Antibody Fv variants against an ArsR-family transcriptional regulator

The starting design was an antibody Fv modelled against an ArsR-family transcriptional regulator from Nitrobacteraceae. Its heavy chain (HC) and light chain (LC) sat across a helical surface of the target and a neighbouring loop between two strands.

Target sequence: MFDADNQNSQLLLTNALQALANANTRKIVELLAEGPRSSHELVQVLDSSGEKIRAAMQILQTVGLVSEGKSREGTVYLFNPAGLNLARSWLDRVNFIVDGLGQ

Starting design: VH: EVQLVQSGAEVKKPGASVKVSCKASGYKFTSHDIHWVRQAPGQGLEWIGGIVIVVDIPKYRQKFQGRVTMTADTSTSTVYMELSSLRSEDTAVYYCARPRWLATDVDDPDNIEVWGQGTLVTVSS VL: DVQVTQSPSSLSASVGDRVTITCRSSQSLQDDDGSNHLSWYLHKPGKAPQLLIYEASTRASGVPDRFSGSGSGTDFTLTISSLQPEDFATYYCMQYEAYPFTFGQGTKVEIK

Folding the sequences together gives this model.
């Protein structure tokens, strides 16, 4: 028996893991974890296109890993570490089970 | 205080390689890129390349592609630039530099551009 | 590669003169947000280059008010409103819109 919050958390976990299953998306997260970046900067560093970067940002914003901010140079993207909480908790839970079995 | 300290002057023969180090201090090493710029005698500034340290992605000017390698060692907070198959026209002062980040809506006094002191590389027969 | 070309290659001026240096890019340096990815540097022999202006018109921290940058797209100008003795140097524009980043050939400013 599931409540609506538990079903939503499982969907969000799945979506976060699907977003992180892409190497370019993981590199974007690593870049943004160090500080704000513009879409132009992401395009240049990753040898990508504006279309691909915008698509990746929509995914990352939907799963709560990225938000938009403003700089005097225009729109920048910001990393939101809270967007990792569900994935981190699940990984920690799996590690706890494994550690209990190896004792 | 943010500092970039480069290794000392080098004298090399044509065909050899040189590896210049750039040790960073005073900030989180992975938070900024490091770029390399040189100036040959009587010539202007020339961008050689850079490395986006957090993702370990180097970018090189095409004329140096195949002869230059830029690496970062996070355990020592040091970037290296290695230039191989040296020619006399590679005689120059080589600088490492840490560019600024894009600013948000809050001033960051540590978001400044910082340069190393320069390393003279002399290539002579 | 994006090329940037400065004019003039050199100039002579007196203390107090207004100096202008231009930089022209082979393609637009303006991104979709309207930001212009051009910087200006001052370089003296034996010293590291010093950033003066970034984003075409933003003065770097600690740079005197007499330095200003203007322009957009392909055409940019550095202005020194009243030349001082310490402004004797070579000035460079640099584009950072696209890798590889490229410098102009430089403008040597000599004091008469």

Numbering is sequential along each chain and follows no antibody scheme. Binder residues are marked HC or LC, and unmarked residues belong to the target. All structures and binding effects described here were predicted by computation, and none was measured.

At the start, HC Lys28 and HC Thr30 in CDR-H1 met target Glu34 with a salt bridge and a hydrogen bond. In CDR-H2, HC Val52, HC Val54 and HC Val55 covered Lys27, Leu31, Glu34 and Val45, while HC Lys59 reached Gln44, Val45 and Asp47. CDR-H3 laid HC Trp101 against Glu34 and paired HC Arg100 with Glu73. The light chain met Glu73 through Thr75 with CDR-L1, and His40 and Gln44 with CDR-L3. LC Glu55 lay close to the like charge of Glu73.

Each mutant was compared with the template, meaning the best design up to that point.

1. Introduced into the binder, LC Ser35Val improved the predicted affinity. This CDR-L1 serine had rested against Glu73 and hydrogen-bonded to its backbone. Valine kept the packing without the bond, suggesting that a compact nonpolar side chain suited the spot better than a hydroxyl. The mutant became the template.

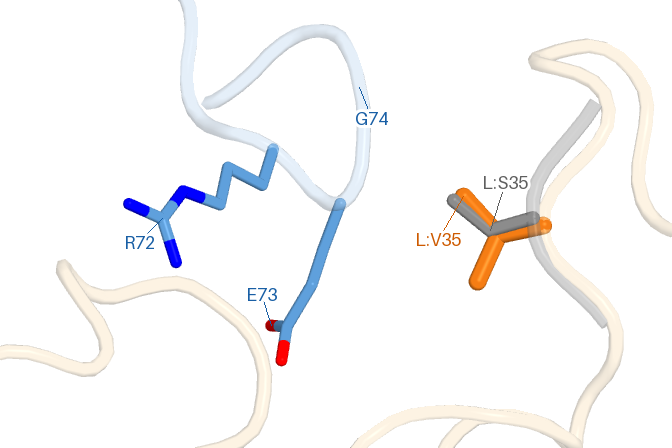
LC Ser35Val, with the old side chain in gray, the new one in orange and target Arg72, Glu73 and Gly74 in blue. Throughout, dashed lines are the polar contacts of just the one model drawn; the description keeps to bonds found in a majority of the models.

2. With LC Ala98His, the binder was predicted to hold the target more loosely. Both residues only grazed Gln44 from CDR-L3. Elsewhere, HC Leu102 gained packing on Glu73 and LC Glu97 a backbone hydrogen bond to Gln44, but HC Ala103 left Arg37 and LC Asp31 left His40. The larger ring may have shifted the fit while adding little itself. Alanine was kept.

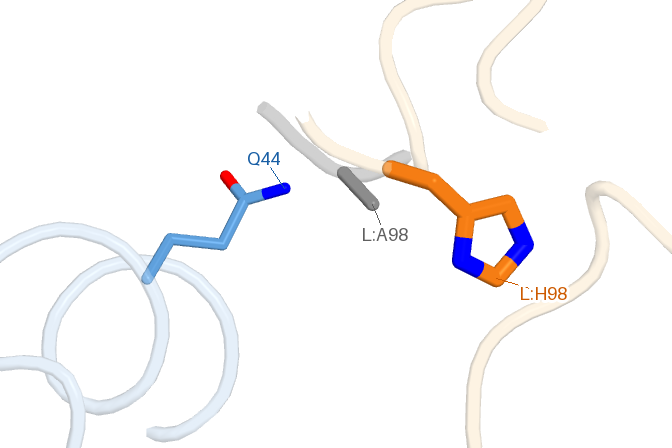
LC Ala98His beside target Gln44.

3. The LC His37Asn mutant showed reduced binding in the prediction. The CDR-L1 histidine had lain against target His40, and the smaller amide may have been a poor substitute for its ring. The mutant could not be placed reliably on the target, so that explanation remained tentative. The template stood.

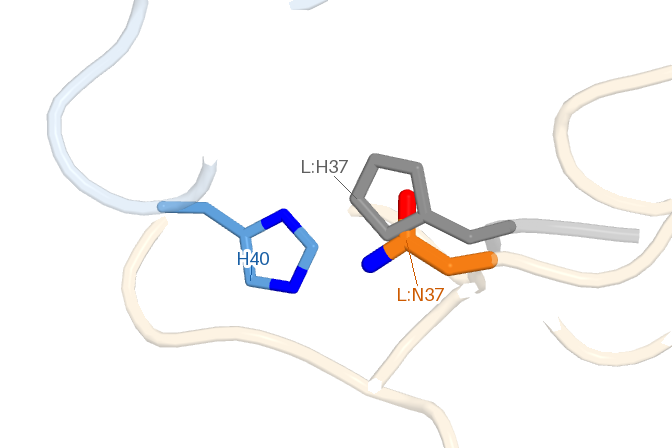
LC His37Asn beside target His40.

4. Introduced into CDR-H3, HC Ala103Ser conserved the computed affinity. Alanine had pressed against Arg37, whereas serine only brushed Pro36. HC Trp101 lost its packing on Glu34 and Arg37, and LC Asp33 came off Gly74, but HC Leu102 settled against Arg37, Ser38 and Glu73. The gains and losses may have cancelled. The change was not carried forward.

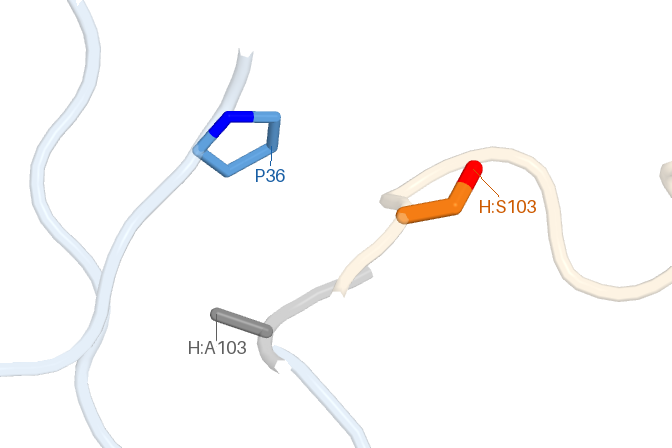
HC Ala103Ser near target Pro36, with the old binder superposed on the new pose.

5. With LC Val35Tyr, the modelled binder held the target more loosely. Valine had touched Glu73, while tyrosine lay against both Arg72 and Glu73 and hydrogen-bonded to their backbones. HC Leu102 also gained contact with Glu41, and LC Tyr99 a backbone hydrogen bond to Gln44. These additions did not explain the decline, although serine and tyrosine had now both bonded to this loop and both ranked below valine. Valine stayed.

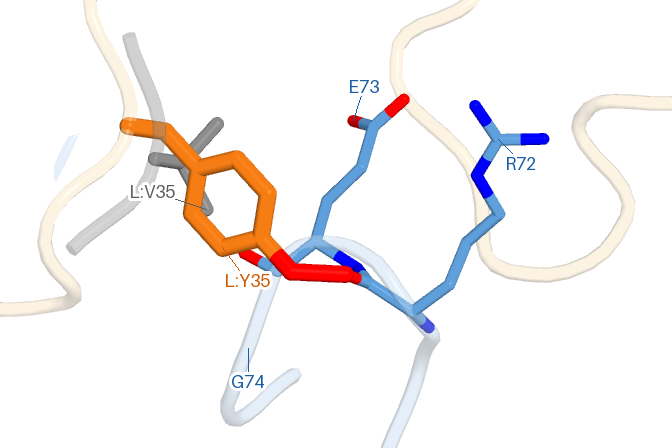
LC Val35Tyr beside target Arg72, Glu73 and Gly74.

6. The LC Glu97Tyr mutant showed improved predicted binding. In CDR-L3, glutamate had packed against His40 and hydrogen-bonded to it through both side chain and backbone. Tyrosine gave up the side-chain bond, kept the rest and added a backbone bond to Gln44, as did neighbouring LC Tyr96. Arg72 formed a salt bridge with LC Glu55, though it also came near the like charge of HC Arg100. An aromatic ring against His40 plausibly seated the loop better. This mutant became the template.

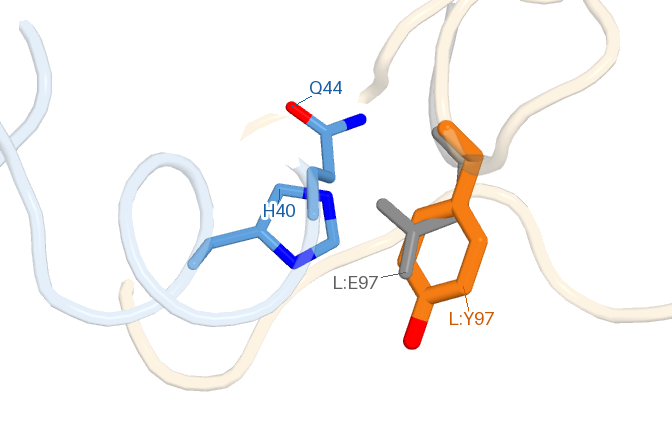
LC Glu97Tyr beside target His40 and Gln44.

7. Introduced into CDR-H2, HC Val55Arg severely compromised the predicted affinity. Valine had nestled against Lys27 and Leu31 on a target helix, and no dependable pose emerged with arginine. A long cationic side chain probably fitted poorly beside a leucine and an already positive lysine. The change was dropped.

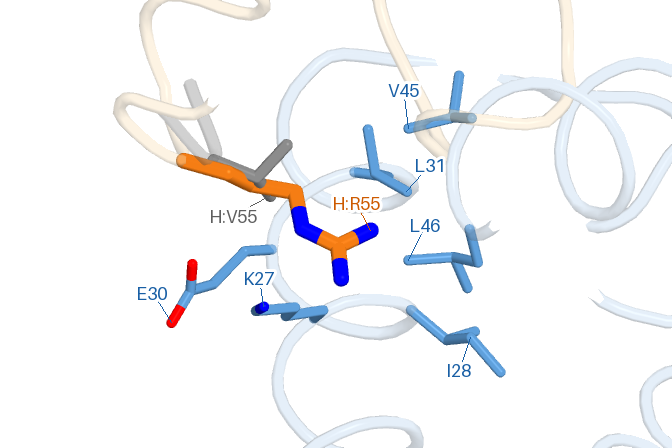
HC Val55Arg laid onto the template's pose, near target Lys27, Glu30, Leu31 and Val45.

8. With HC Lys59Tyr, the binder was expected to hold the target far more loosely. In the template, this CDR-H2 lysine lay along Val45 and hydrogen-bonded to the backbones of Gln44 and Val45. The mutant's placement was uncertain, but a rigid ring seemed unlikely to reproduce the way a flexible chain presents an amino group to backbone carbonyls. Lysine was retained.

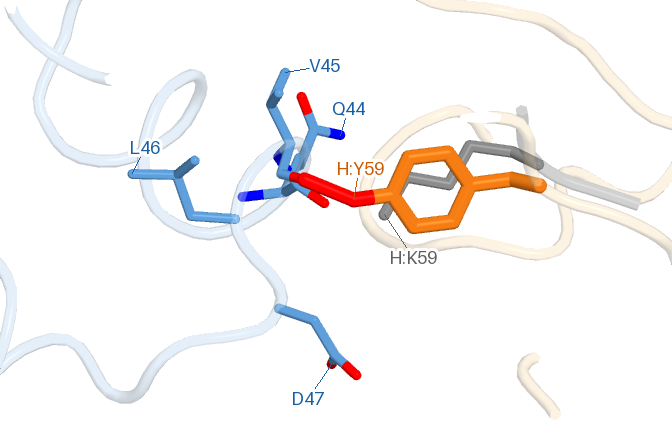
HC Lys59Tyr beside target Gln44, Val45, Leu46 and Asp47.

9. The HC Leu102Lys mutant showed essentially unchanged binding in the model. This CDR-H3 leucine had only skimmed Glu41 and Glu73, and lysine made similarly faint contact with them and with His40. The new charge formed no salt bridge with either glutamate, and the one between LC Glu55 and Arg72 disappeared. Mere proximity to acidic residues apparently brought no net benefit. The template was kept.

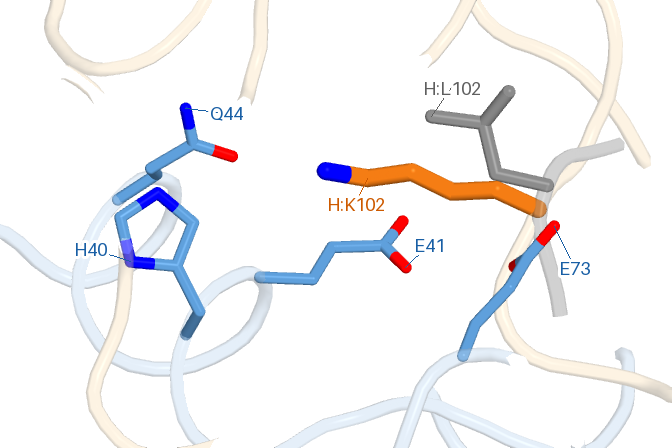
HC Leu102Lys near target His40, Glu41, Gln44 and Glu73.

10. Introduced into the binder, HC Val55Lys sharply lowered the computed affinity. Where valine had fitted against Lys27 and Leu31, lysine gave no trustworthy arrangement. Together with the arginine result, this suggested that the patch disfavored long, positive side chains, although the effects of length and charge could not be separated. Valine remained.

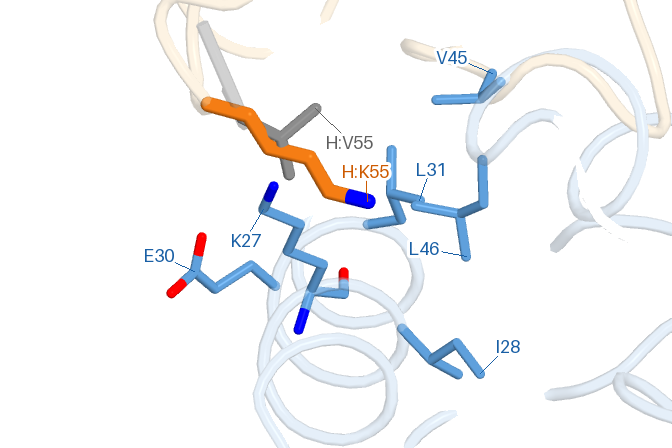
HC Val55Lys laid onto the template's pose, near target Lys27, Glu30, Leu31 and Val45.

11. With HC Leu102Gly, the binder was predicted to hold the target much as the template did. Leucine's light touch on Glu41 and Glu73 gave way to no consistent contact, and HC Asp105 stopped packing against Ser71. Since leucine, lysine and glycine ranked alike, this side chain probably contributed little. The change was not adopted.

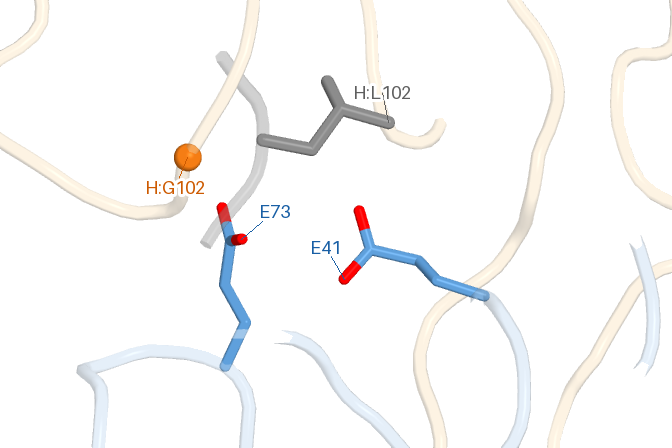
HC Leu102Gly near target Glu41 and Glu73.

12. The LC Phe101Trp mutant showed about the same predicted binding. The CDR-L3 phenylalanine had scarcely reached Gln44, and tryptophan made no lasting target contact. Backbone hydrogen bonding to Gln44 passed from LC Tyr96 and LC Tyr97 to LC Tyr99, while HC Trp101 came off Arg37. The position seemed to accommodate either aromatic residue, and phenylalanine was kept.

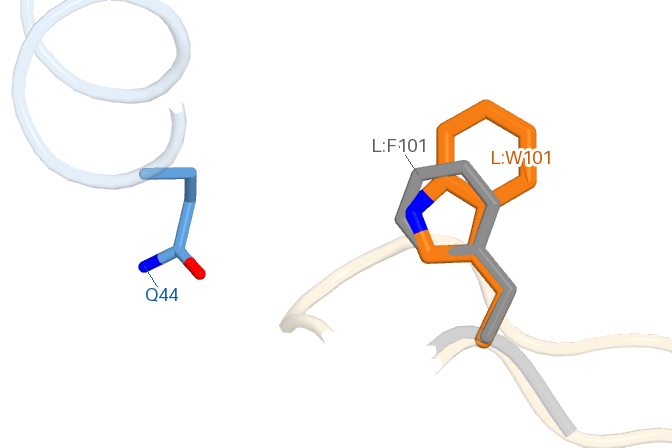
LC Phe101Trp near target Gln44.

13. Introduced into CDR-H3, HC Ala103Leu left the modelled affinity about level. In this template, alanine made only glancing contact with Pro36, Arg37, Glu41, Glu73 and Val76. Leucine sat more firmly on Pro36, while HC Asp105 lost its packing on Ser71. As with serine, the position appeared to tolerate a different side chain without net gain. Alanine stayed.

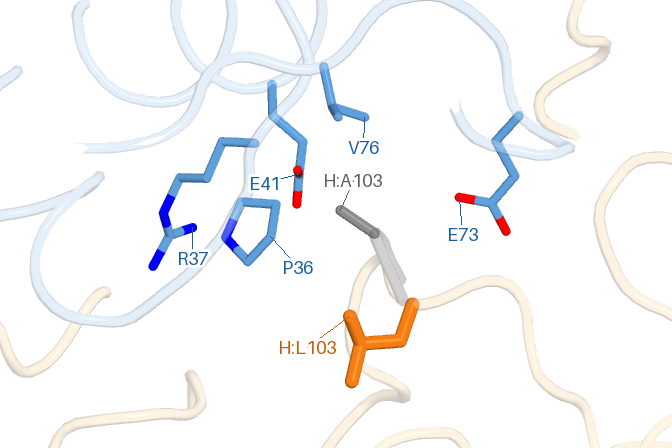
HC Ala103Leu among target Pro36, Arg37, Glu41, Glu73 and Val76.

14. With HC Trp101Asp, the binder was computed to hold the target much more loosely. The CDR-H3 tryptophan had spread across Glu34, Gly35 and Arg37, where a target helix runs into a loop. The mutant had no well-defined pose. Likely causes were the loss of the broad ring and the arrival of a negative charge near Glu34. Tryptophan was retained.

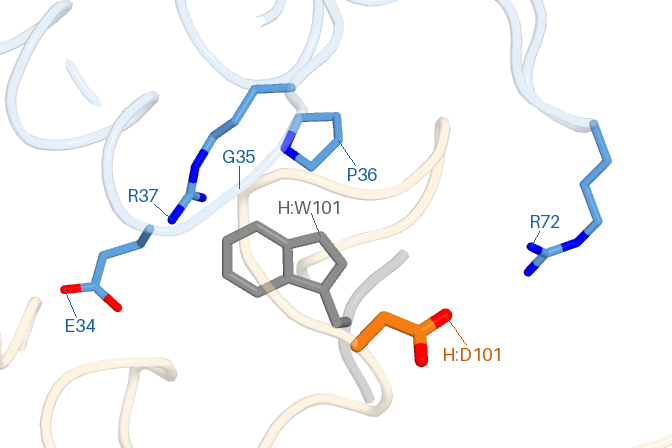
HC Trp101Asp laid onto the template's pose, near target Glu34, Gly35, Pro36 and Arg37.

15. The HC Asp105Leu mutant showed improved binding in the prediction. This CDR-H3 aspartate had touched Ser71 and hydrogen-bonded to the backbone of Arg72. Leucine instead packed against Leu78 on a target strand. Arg72 lost both its salt bridge to LC Glu55 and its unfavorable proximity to HC Arg100. The new hydrophobic contact, perhaps helped by reduced repulsion, seemed to outweigh the polar losses. This mutant became the template.

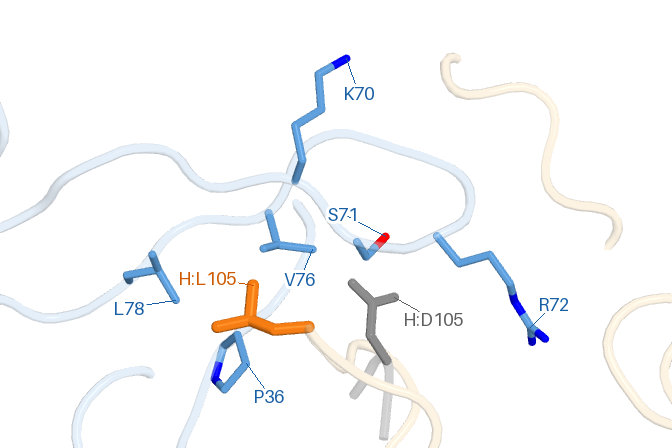
HC Asp105Leu near target Lys70, Ser71, Arg72, Val76 and Leu78.

16. Introduced into CDR-L3, LC Tyr96Asn greatly compromised the expected affinity. Tyrosine had bonded to Gln44 through its backbone, which asparagine could in principle also do, so the contacts did not explain the loss. The mutant could not be positioned with confidence. The ring may have supported the binder's own loop structure, and tyrosine stayed in the template.

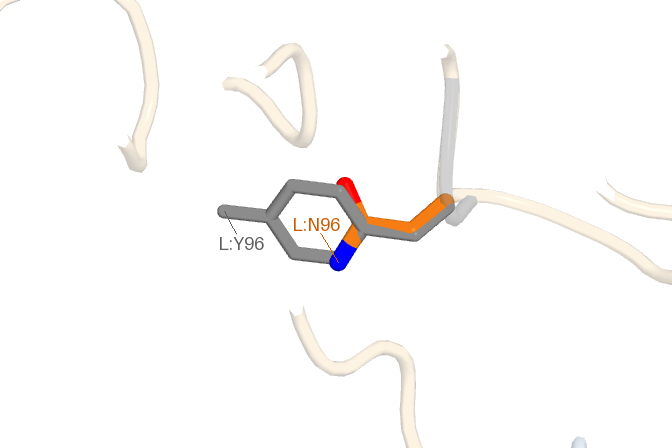
LC Tyr96Asn laid onto the template's pose, with no target residue close enough to be drawn.

17. With LC Tyr99Leu, the binder was predicted to hold the target far more loosely. Both residues rested against Gln44 from CDR-L3, so the local contact did not account for the drop. Elsewhere, HC Trp101 lost its hydrogen bond to the Pro36 backbone, HC Asp107 its salt bridge with Arg72, and LC Asp31 its packing on His40. Tyrosine may have helped set how both chains met the target. The change was dropped.

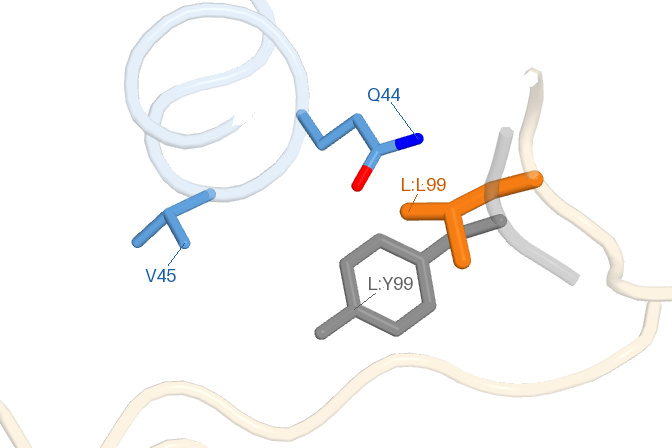
LC Tyr99Leu beside target Gln44 and Val45.

The best design of the series carried LC Ser35Val/Glu97Tyr and HC Asp105Leu. Its predicted binding ranked far above that of the start, and its interface was modelled with moderate confidence.

Final design: VH: EVQLVQSGAEVKKPGASVKVSCKASGYKFTSHDIHWVRQAPGQGLEWIGGIVIVVDIPKYRQKFQGRVTMTADTSTSTVYMELSSLRSEDTAVYYCARPRWLATLVDDPDNIEVWGQGTLVTVSS VL: DVQVTQSPSSLSASVGDRVTITCRSSQSLQDDDGVNHLSWYLHKPGKAPQLLIYEASTRASGVPDRFSGSGSGTDFTLTISSLQPEDFATYYCMQYYAYPFTFGQGTKVEIK

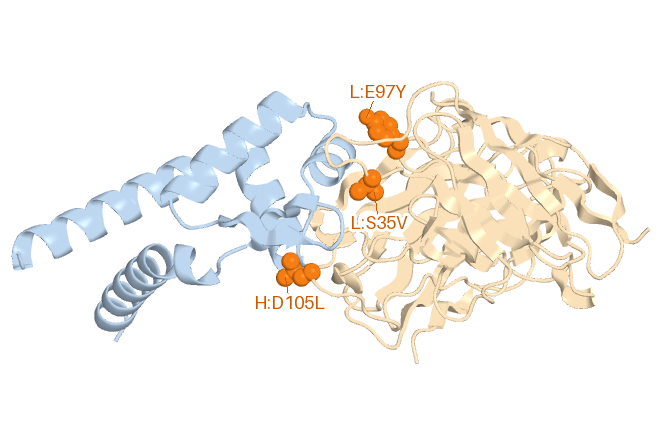
The whole final complex, with the target in pale blue, the binder in pale orange and the side chains that differ from the start as orange spheres.

On the heavy chain, the predictions favored a compact nonpolar residue at HC 55 against Lys27 and Leu31, lysine at HC 59 to reach the backbone of Gln44 and Val45, and a broad aromatic ring at HC 101 over Glu34 through Arg37. At HC 105 they preferred leucine against Leu78 to an aspartate. HC Lys28, HC Thr30, HC Val52 and HC Val54 made the same contacts in the starting and final designs but were never varied.

On the light chain, the predictions favored valine at LC 35 near Glu73 and a set of rings around His40 and Gln44: histidine at LC 37 and tyrosine at LC 97 and LC 99, with LC Tyr96 possibly acting as support. Alanine was preferred to histidine at LC 98. HC 102, HC 103 and LC 101 tolerated the changes tried without gaining from them.

The predictions weighed most heavily against long positive side chains at HC 55, tyrosine at HC 59, and the smaller, nonaromatic replacements tried for HC Trp101, LC Tyr96 and LC Tyr99. Extra hydrogen bonds alone were a poor guide, since each favored change gave up a hydrogen bond and put a more hydrophobic side chain in its place.